# A nanobody against Pcc1, one substitution at a time

The starting design was a 125-residue nanobody (VHH), modelled against a helix and a neighbouring strand of the transcription factor Pcc1 from Methanobrevibacter. Every structure and outcome here was a computational prediction, and none came from an assay.

Target sequence: MNVDSPLESIKSDIAIEFENQKQAKIIYESIILEFETAPDYRSSMSLTLDEYRILIRIDAEDSTSFRASVNSAIKWIKLSLEINNLTI

Starting nanobody: QVQLQESGGGLVQAGGSLRLSCTTSGFTFPIKISSWFRQAPGEEREFVGAIMGYSGRTDYADSVKGRFTISRDNAKNTFYLQMNSLKTEDTAVYYCAALTEFTTGYRRPEEYDYWGQGTQVTVSS

Co-folded model of the target and the binder:
């Protein structure tokens, strides 16, 4: 931890690869509803579907917002897989 | 070629109503967020409102909440801005914009790659 230098932002790309495009699309469509209902000016998240991959970009103002955003994204994906009778 | 075209701008008296339309064409991917922005002379482009592609949820700037409504007609590739109870401070060039990727930063104009040319709305007292 660097107490002498305040953070301005944290940027991260999270790529989640699926075995097939159909699975990736189903999960994408399940989680986008959650992303659409949770706007956050202090932590920006974008969601992209690219063939077998879901890309989540996170731009957070601080480590607390970043951690919350990552945890939310992982939770939504995991729940979507369980609901669609899929296992990780 | 992606195109967005606004229409329906004009001169209206304070307290009046106006409906803007944005017709879209040439998108090879579904539009994820459809938005309206406005710009008064000497000011930065300001978020007015957006409608989400999947849920249809709308979000509005505080200055227009309760007076403006965004709707869409996907069969016509068109989305709308219904402006009621117009005030002189609503005078601006109105732009439609679209995102083909979802972002929670949709209120920021720098997130958008696709813009219309703008339509003037003038509200007289």

Numbering is sequential along each chain and follows no antibody scheme. CDR2 lay against the helix, with binder Y54 on target Y28, E29 and I32, and binder M52 and S55 around target E36. CDR3 ran along the strand, where binder F102 and T104 made backbone-to-backbone hydrogen bonds with target L47 and M45, respectively. Each step made one substitution in the running best and was compared with it.

## The flanks of CDR2 and CDR3

Step 1 changed E to Y at position 101, where the glutamate had hydrogen-bonded to target T48 and formed a salt bridge with target R57. The variant scored below the starting design and was dropped. It could not be placed reliably, so the loss of the charge pair was only a possible cause.

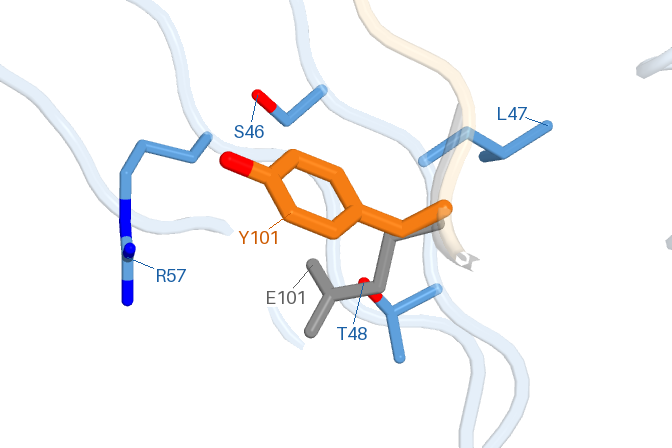
E to Y at position 101, with the old side chain gray, the new one orange, and target S46, L47, T48 and R57 blue. Dashes in these pictures mark polar contacts in a single prediction; the discussion ignores those that don't recur across predictions.

Step 2 changed R to K at position 57 of the binder, whose own arginine had rested on target T37. Predicted affinity was about the same, and arginine stayed. Lysine only grazed target E36, T37 and A38, suggesting that close packing here mattered little.

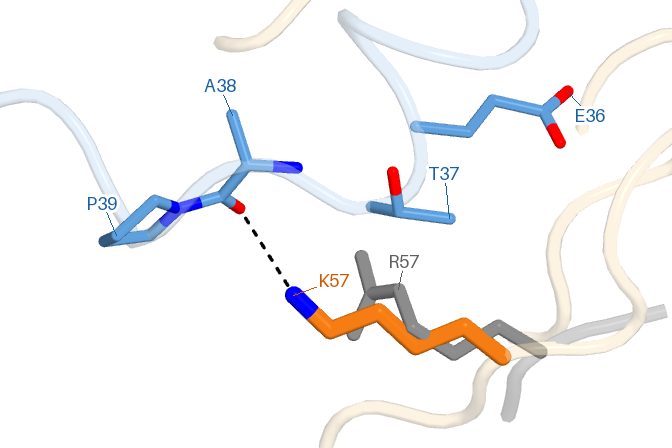
R to K at binder position 57, beside target E36, T37, A38 and P39.

Step 3 changed Y to L at position 106, a CDR3 residue with no consistent target contact. The result was a predicted loss. No dependable pose emerged, and the contacts offered no explanation, though the ring may have supported the loop's shape.

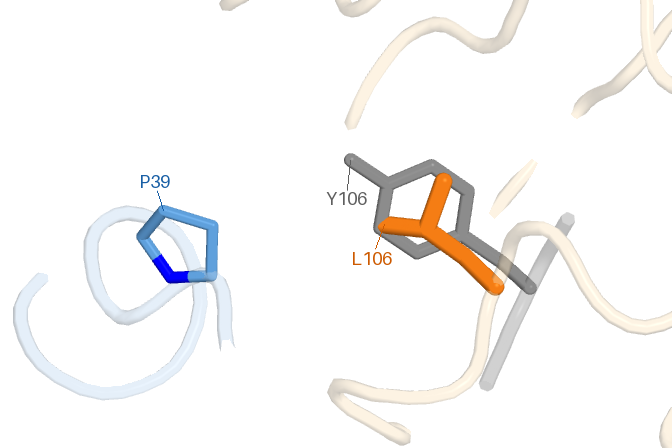
Y to L at position 106, near target P39.

Step 4 changed G to N at position 105, where glycine had just brushed target S44. This was expected to enhance affinity, and the variant became the running best. Asparagine hydrogen-bonded to S44, plausibly because its short amide suited the serine hydroxyl. Binder E101 also settled against target T48 but lost its salt bridge, while binder R57 stopped packing against target T37.

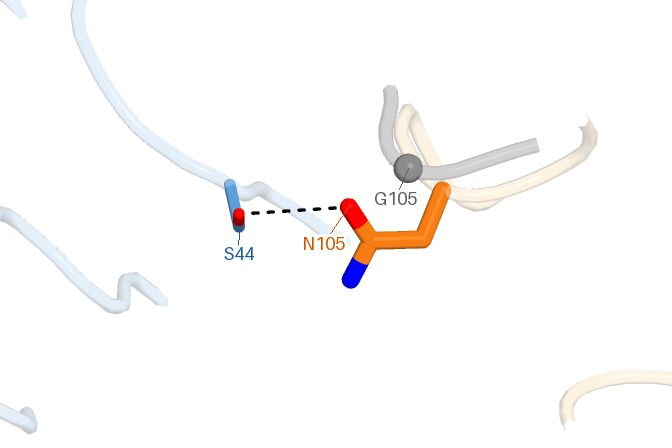
G to N at position 105, with target S44.

## The strand pairing and the aromatic contacts

Step 5 changed F to I at position 102. Besides its backbone pairing, the phenylalanine had nestled among target I32, F35, E36 and L47. The variant scored far below the running best and had no reliable pose. A shorter, branched side chain probably could not span helix and strand as the ring had.

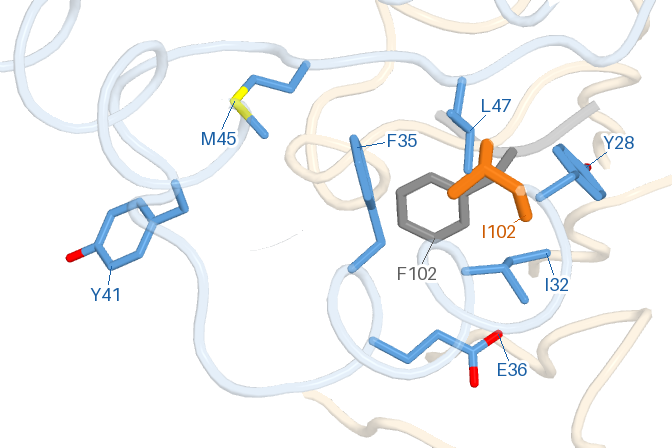
F to I at position 102, among target I32, F35, E36 and L47.

Step 6 changed T to F at position 104. Threonine had touched target Y41 and M45, hydrogen-bonding to the M45 backbone through both its main chain and its side chain. A large predicted loss followed, with no trustworthy placement. Phenylalanine lacked the hydroxyl and was probably too bulky where the two backbones met.

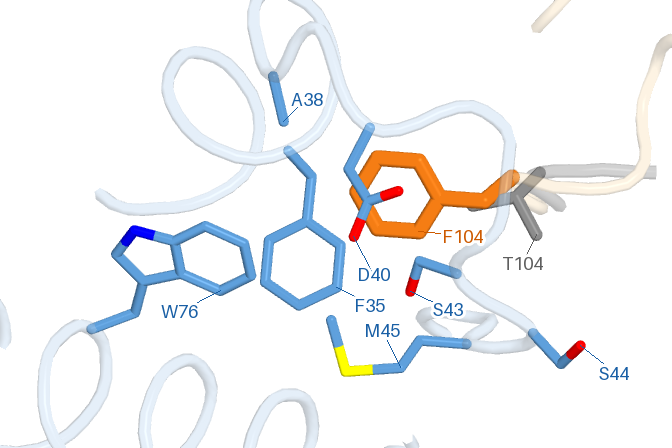
T to F at position 104, near target F35, S43, S44 and M45.

Step 7 changed F to R at position 102, replacing the ring held between the target's helix and L47. This was predicted to be severely damaging, and the binding mode was uncertain. Arginine had ample length, but likely put a charge where a flat, nonpolar surface was needed.

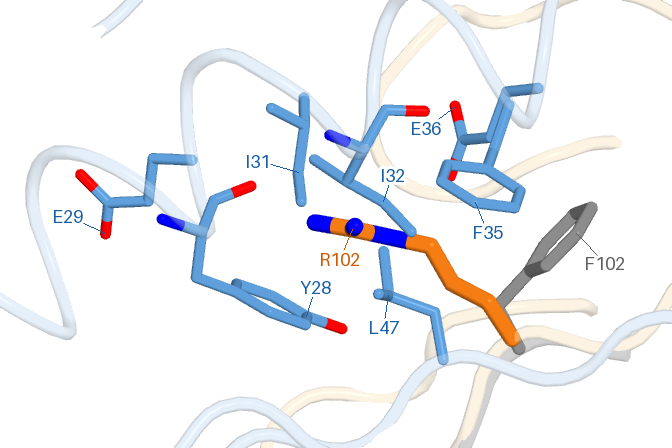
F to R at position 102, laid onto the earlier design's pose, with target I32, F35, E36 and L47.

Step 8 changed T to R at position 103, which had made only slight contact with target M45 and S46. The variant was a poorer predicted binder. Arginine packed against target S46, and binder N105 against target S44, so the contacts did not explain the loss. Threonine's preference for an extended backbone may have helped the pairing on either side.

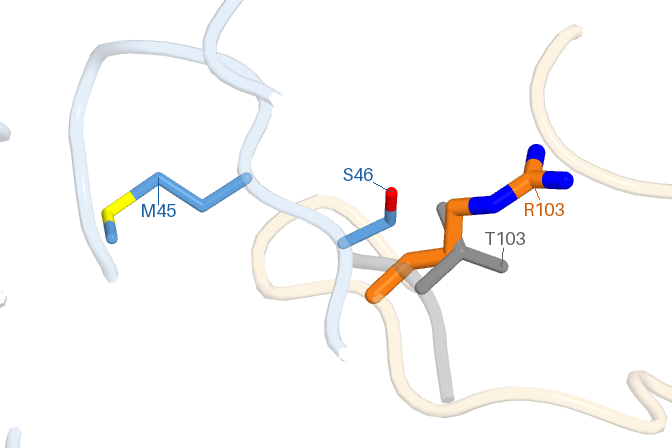
T to R at position 103, beside target M45 and S46.

Step 9 changed Y to H at position 54. Tyrosine had covered target Y28, E29 and I32 while its backbone hydrogen-bonded to target E36. The substitution was expected to reduce affinity sharply, and left no convincing pose. The smaller, more polar ring presumably covered that helix face less well.

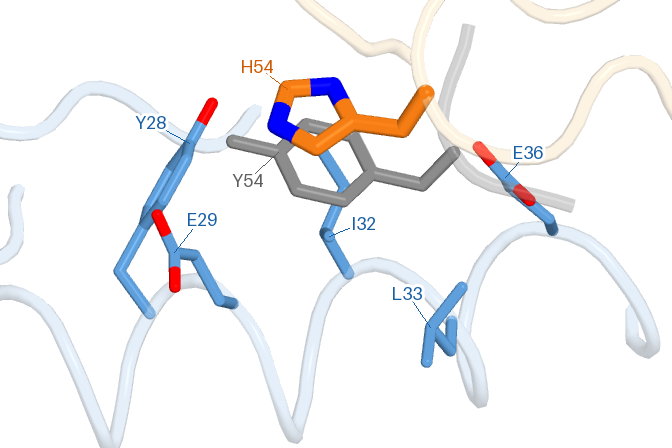
Y to H at position 54, with target Y28, E29, I32 and E36.

Step 10 changed F to V at position 102, the site of contact with target I32, F35, E36 and L47. The predicted loss was large, and the complex could not be modelled with confidence. Together with isoleucine, valine suggested that hydrophobicity was insufficient without the ring's size and shape.

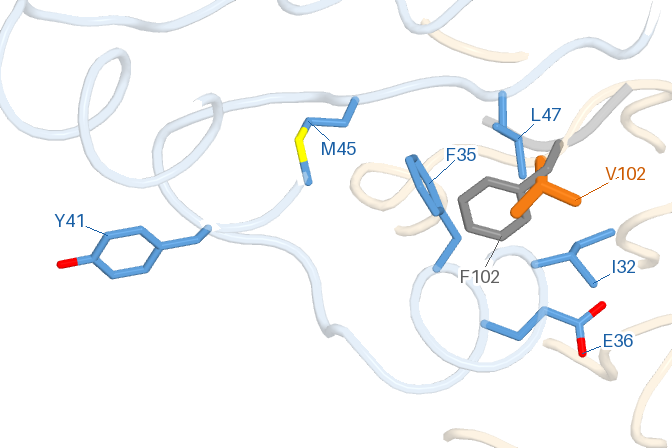
F to V at position 102, among target I32, F35, Y41 and L47.

Step 11 changed E to H at position 101, where glutamate now lay against target T48. The variant scored below the running best. Histidine only skimmed target S46, L47 and T48, apparently giving up the glutamate's contact without a firm replacement.

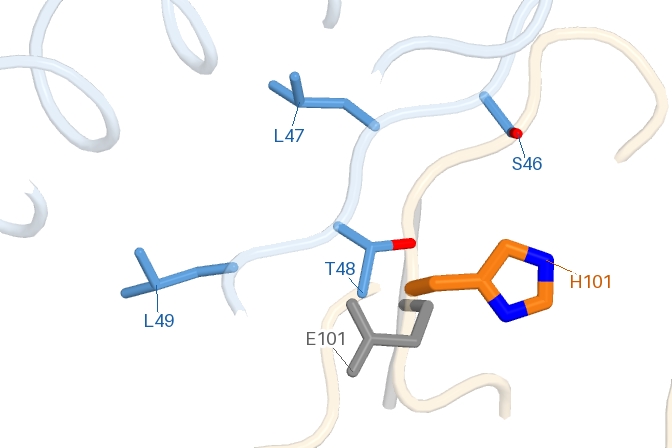
E to H at position 101, along target S46, L47, T48 and L49.

## CDR1 and CDR2 at the helix

Step 12 changed K to I at position 32 of the binder, a CDR1 lysine that had leaned on target Y28. This brought a predicted gain and was carried forward with N105. The isoleucine lightly touched target Y28, I32 and E36, and binder E101 lost its packing on target T48. Those contacts did not account for the gain, but a compact, uncharged side chain may have better suited this partly hydrophobic patch.

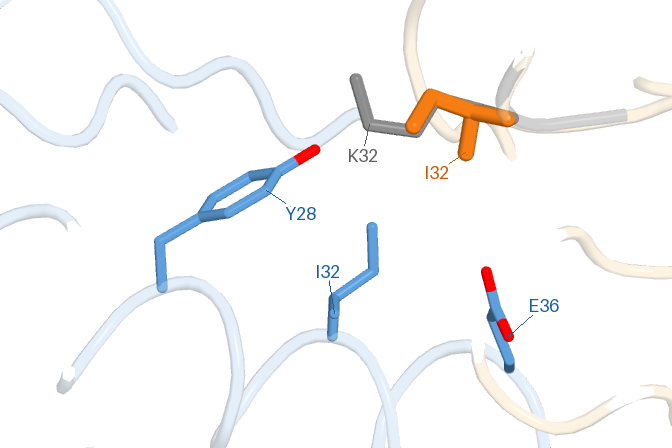
K to I at binder position 32, facing target Y28, I32 and E36.

Step 13 changed S to K at position 55, where serine had hydrogen-bonded to target E36 through both backbone and side chain. The variant was a far poorer predicted binder, with no settled pose. An opposite charge apparently could not replace a short, well-placed hydroxyl beside the glutamate.

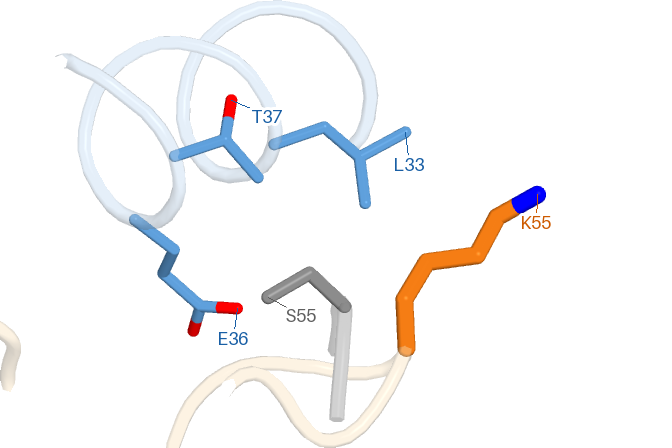
S to K at position 55, laid onto the earlier design's pose, with target L33, E36 and T37.

Step 14 changed S to D at position 55, replacing the same partner of target E36. It scored far below the running best and also lacked a reliable placement. Aspartate probably repelled E36, but losses with both charges pointed to a need for serine's size and hydrogen bonding.

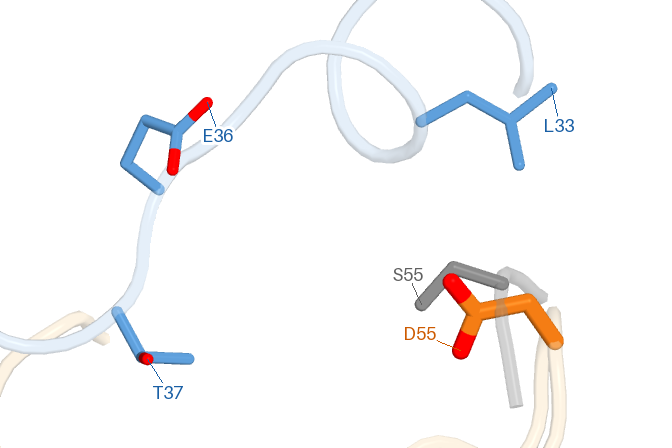
S to D at position 55, near target L33, E36 and T37.

Step 15 changed M to F at position 52, where methionine had rested against target E36. The substitution was predicted to be tolerated, with no clear change, and methionine was kept. Phenylalanine made the same contact, and binder S55 added packing on E36. Either nonpolar side chain seemed adequate.

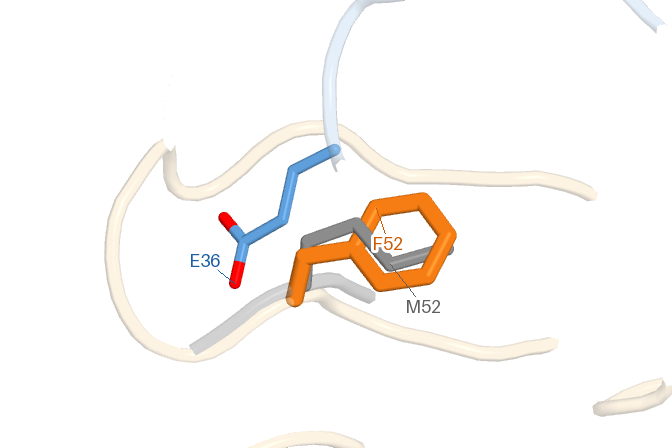
M to F at position 52, against target E36.

## Along the strand and the helix

Step 16 changed N to P at position 105, where asparagine had hydrogen-bonded to target S44. This was expected to reduce affinity. Proline touched S44 without that bond, and binder T104 lost its packing on target M45. As with glycine, the missing polar group was a likely cost, and proline may also have strained the loop.

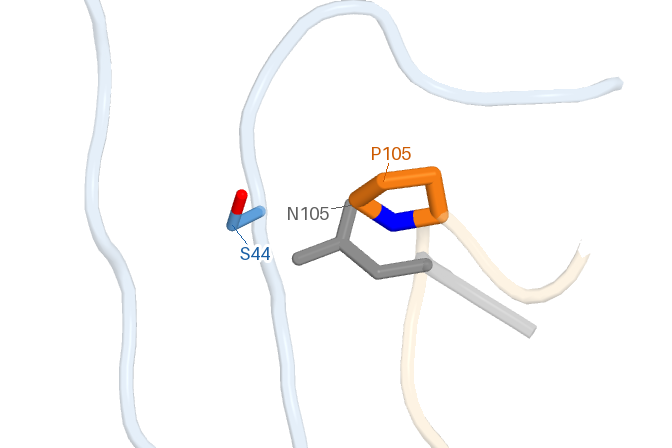
N to P at position 105, with target S44.

Step 17 changed Y to Q at position 54, exchanging the ring that had lain across target Y28, E29 and I32. The outcome was a large predicted loss. Glutamine kept the backbone hydrogen bond to target E36 but none of the packing. Like histidine, it suggested that tyrosine's broad aromatic surface was what mattered.

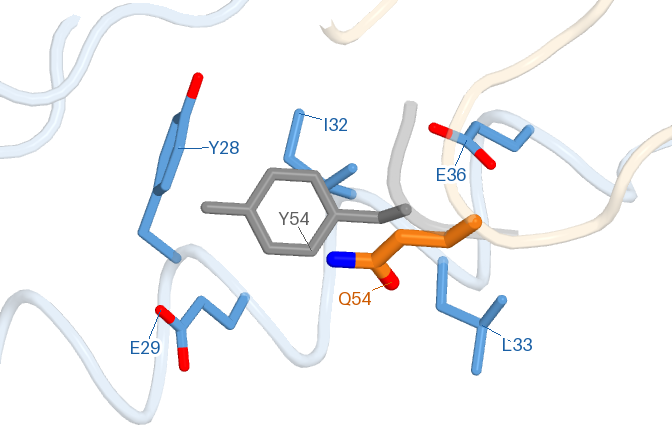
Y to Q at position 54, beside target Y28, E29, I32 and E36.

Step 18 changed I to L at position 32 of the binder, which had been in light contact with target Y28, I32 and E36. The variant scored far below the running best. Leucine grazed the same residues, but binder Y54 lost its packing on target Y28, while binder N105 gained packing on target S44. Isoleucine's advantage over both leucine and lysine may therefore have depended on its shape, perhaps through how it sat beside Y54.

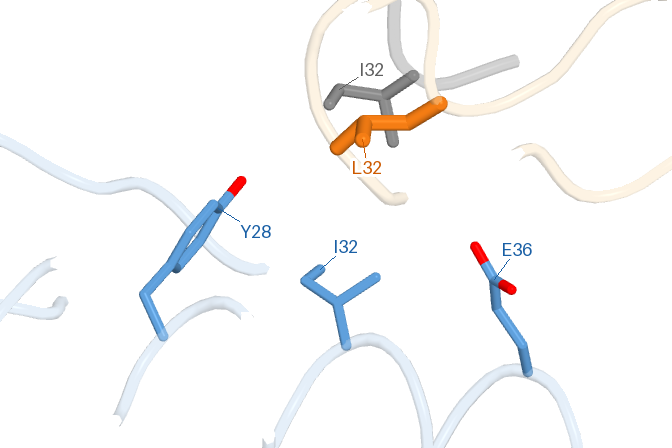
I to L at binder position 32, facing target Y28, I32 and E36.

Step 19 changed E to Y at position 101, now in a binder carrying I32 and N105. The glutamate had hydrogen-bonded to target T48. The variant was a better predicted binder and became the running best. Tyrosine lay across target S46 and T48, and binder S55 gained packing on target E36. The same substitution had been a predicted loss in step 1, when glutamate still had its salt bridge. With that already gone, trading the charge for a ring may have cost less, and tyrosine seemed to cover the strand better than histidine had.

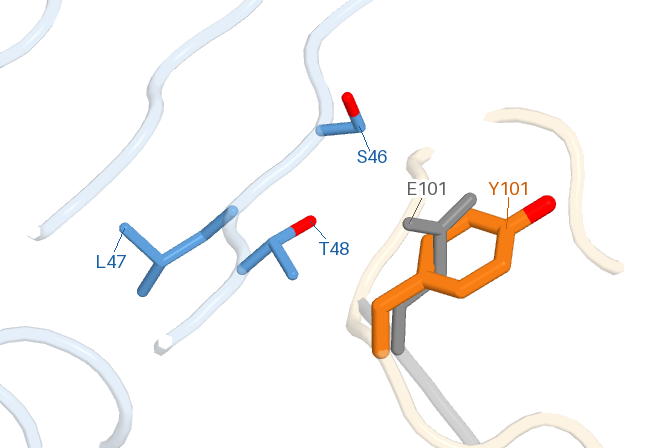
E to Y at position 101, along target S46, L47 and T48.

## The whole interface

The overall best design: QVQLQESGGGLVQAGGSLRLSCTTSGFTFPIIISSWFRQAPGEEREFVGAIMGYSGRTDYADSVKGRFTISRDNAKNTFYLQMNSLKTEDTAVYYCAALTYFTTNYRRPEEYDYWGQGTQVTVSS

It combined K to I at position 32, E to Y at position 101 and G to N at position 105. It scored far above the start, although its interface was predicted with only moderate confidence. In that model, binder I32 packed against target I32, and binder R57 and T103 hydrogen-bonded to the backbones of target E36 and M45, respectively.

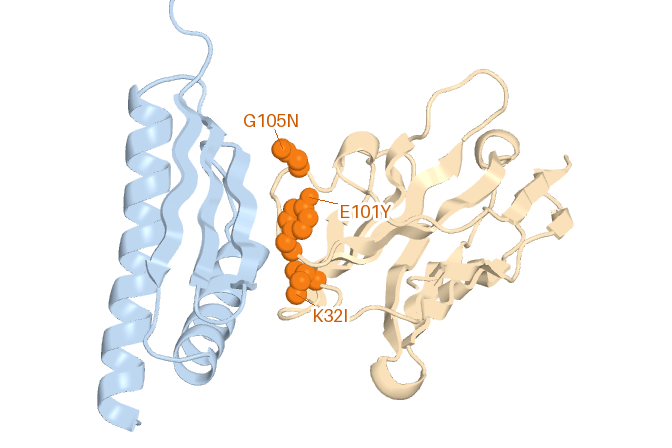
The final complex, with the target pale blue, the binder pale orange and the side chains that differ from the start as orange spheres.

The predictions favored a binder that held helix and strand together. At the helix, that meant tyrosine at binder position 54, a small serine at 55 to hydrogen-bond with target E36, and isoleucine at 32, with phenylalanine at 102 bridging to the strand. Along the strand, they favored threonines at 103 and 104, asparagine at 105 for target S44, and tyrosine at 101, which helped in the design carrying the other two substitutions but not in the start. Binder positions 52 and 57 each tolerated a similar side chain.

The predictions argued against replacing the rings at binder positions 54, 102 or 106, and against charge at 55, bulk at 104, arginine at 103, histidine at 101, proline at 105 or even leucine at 32.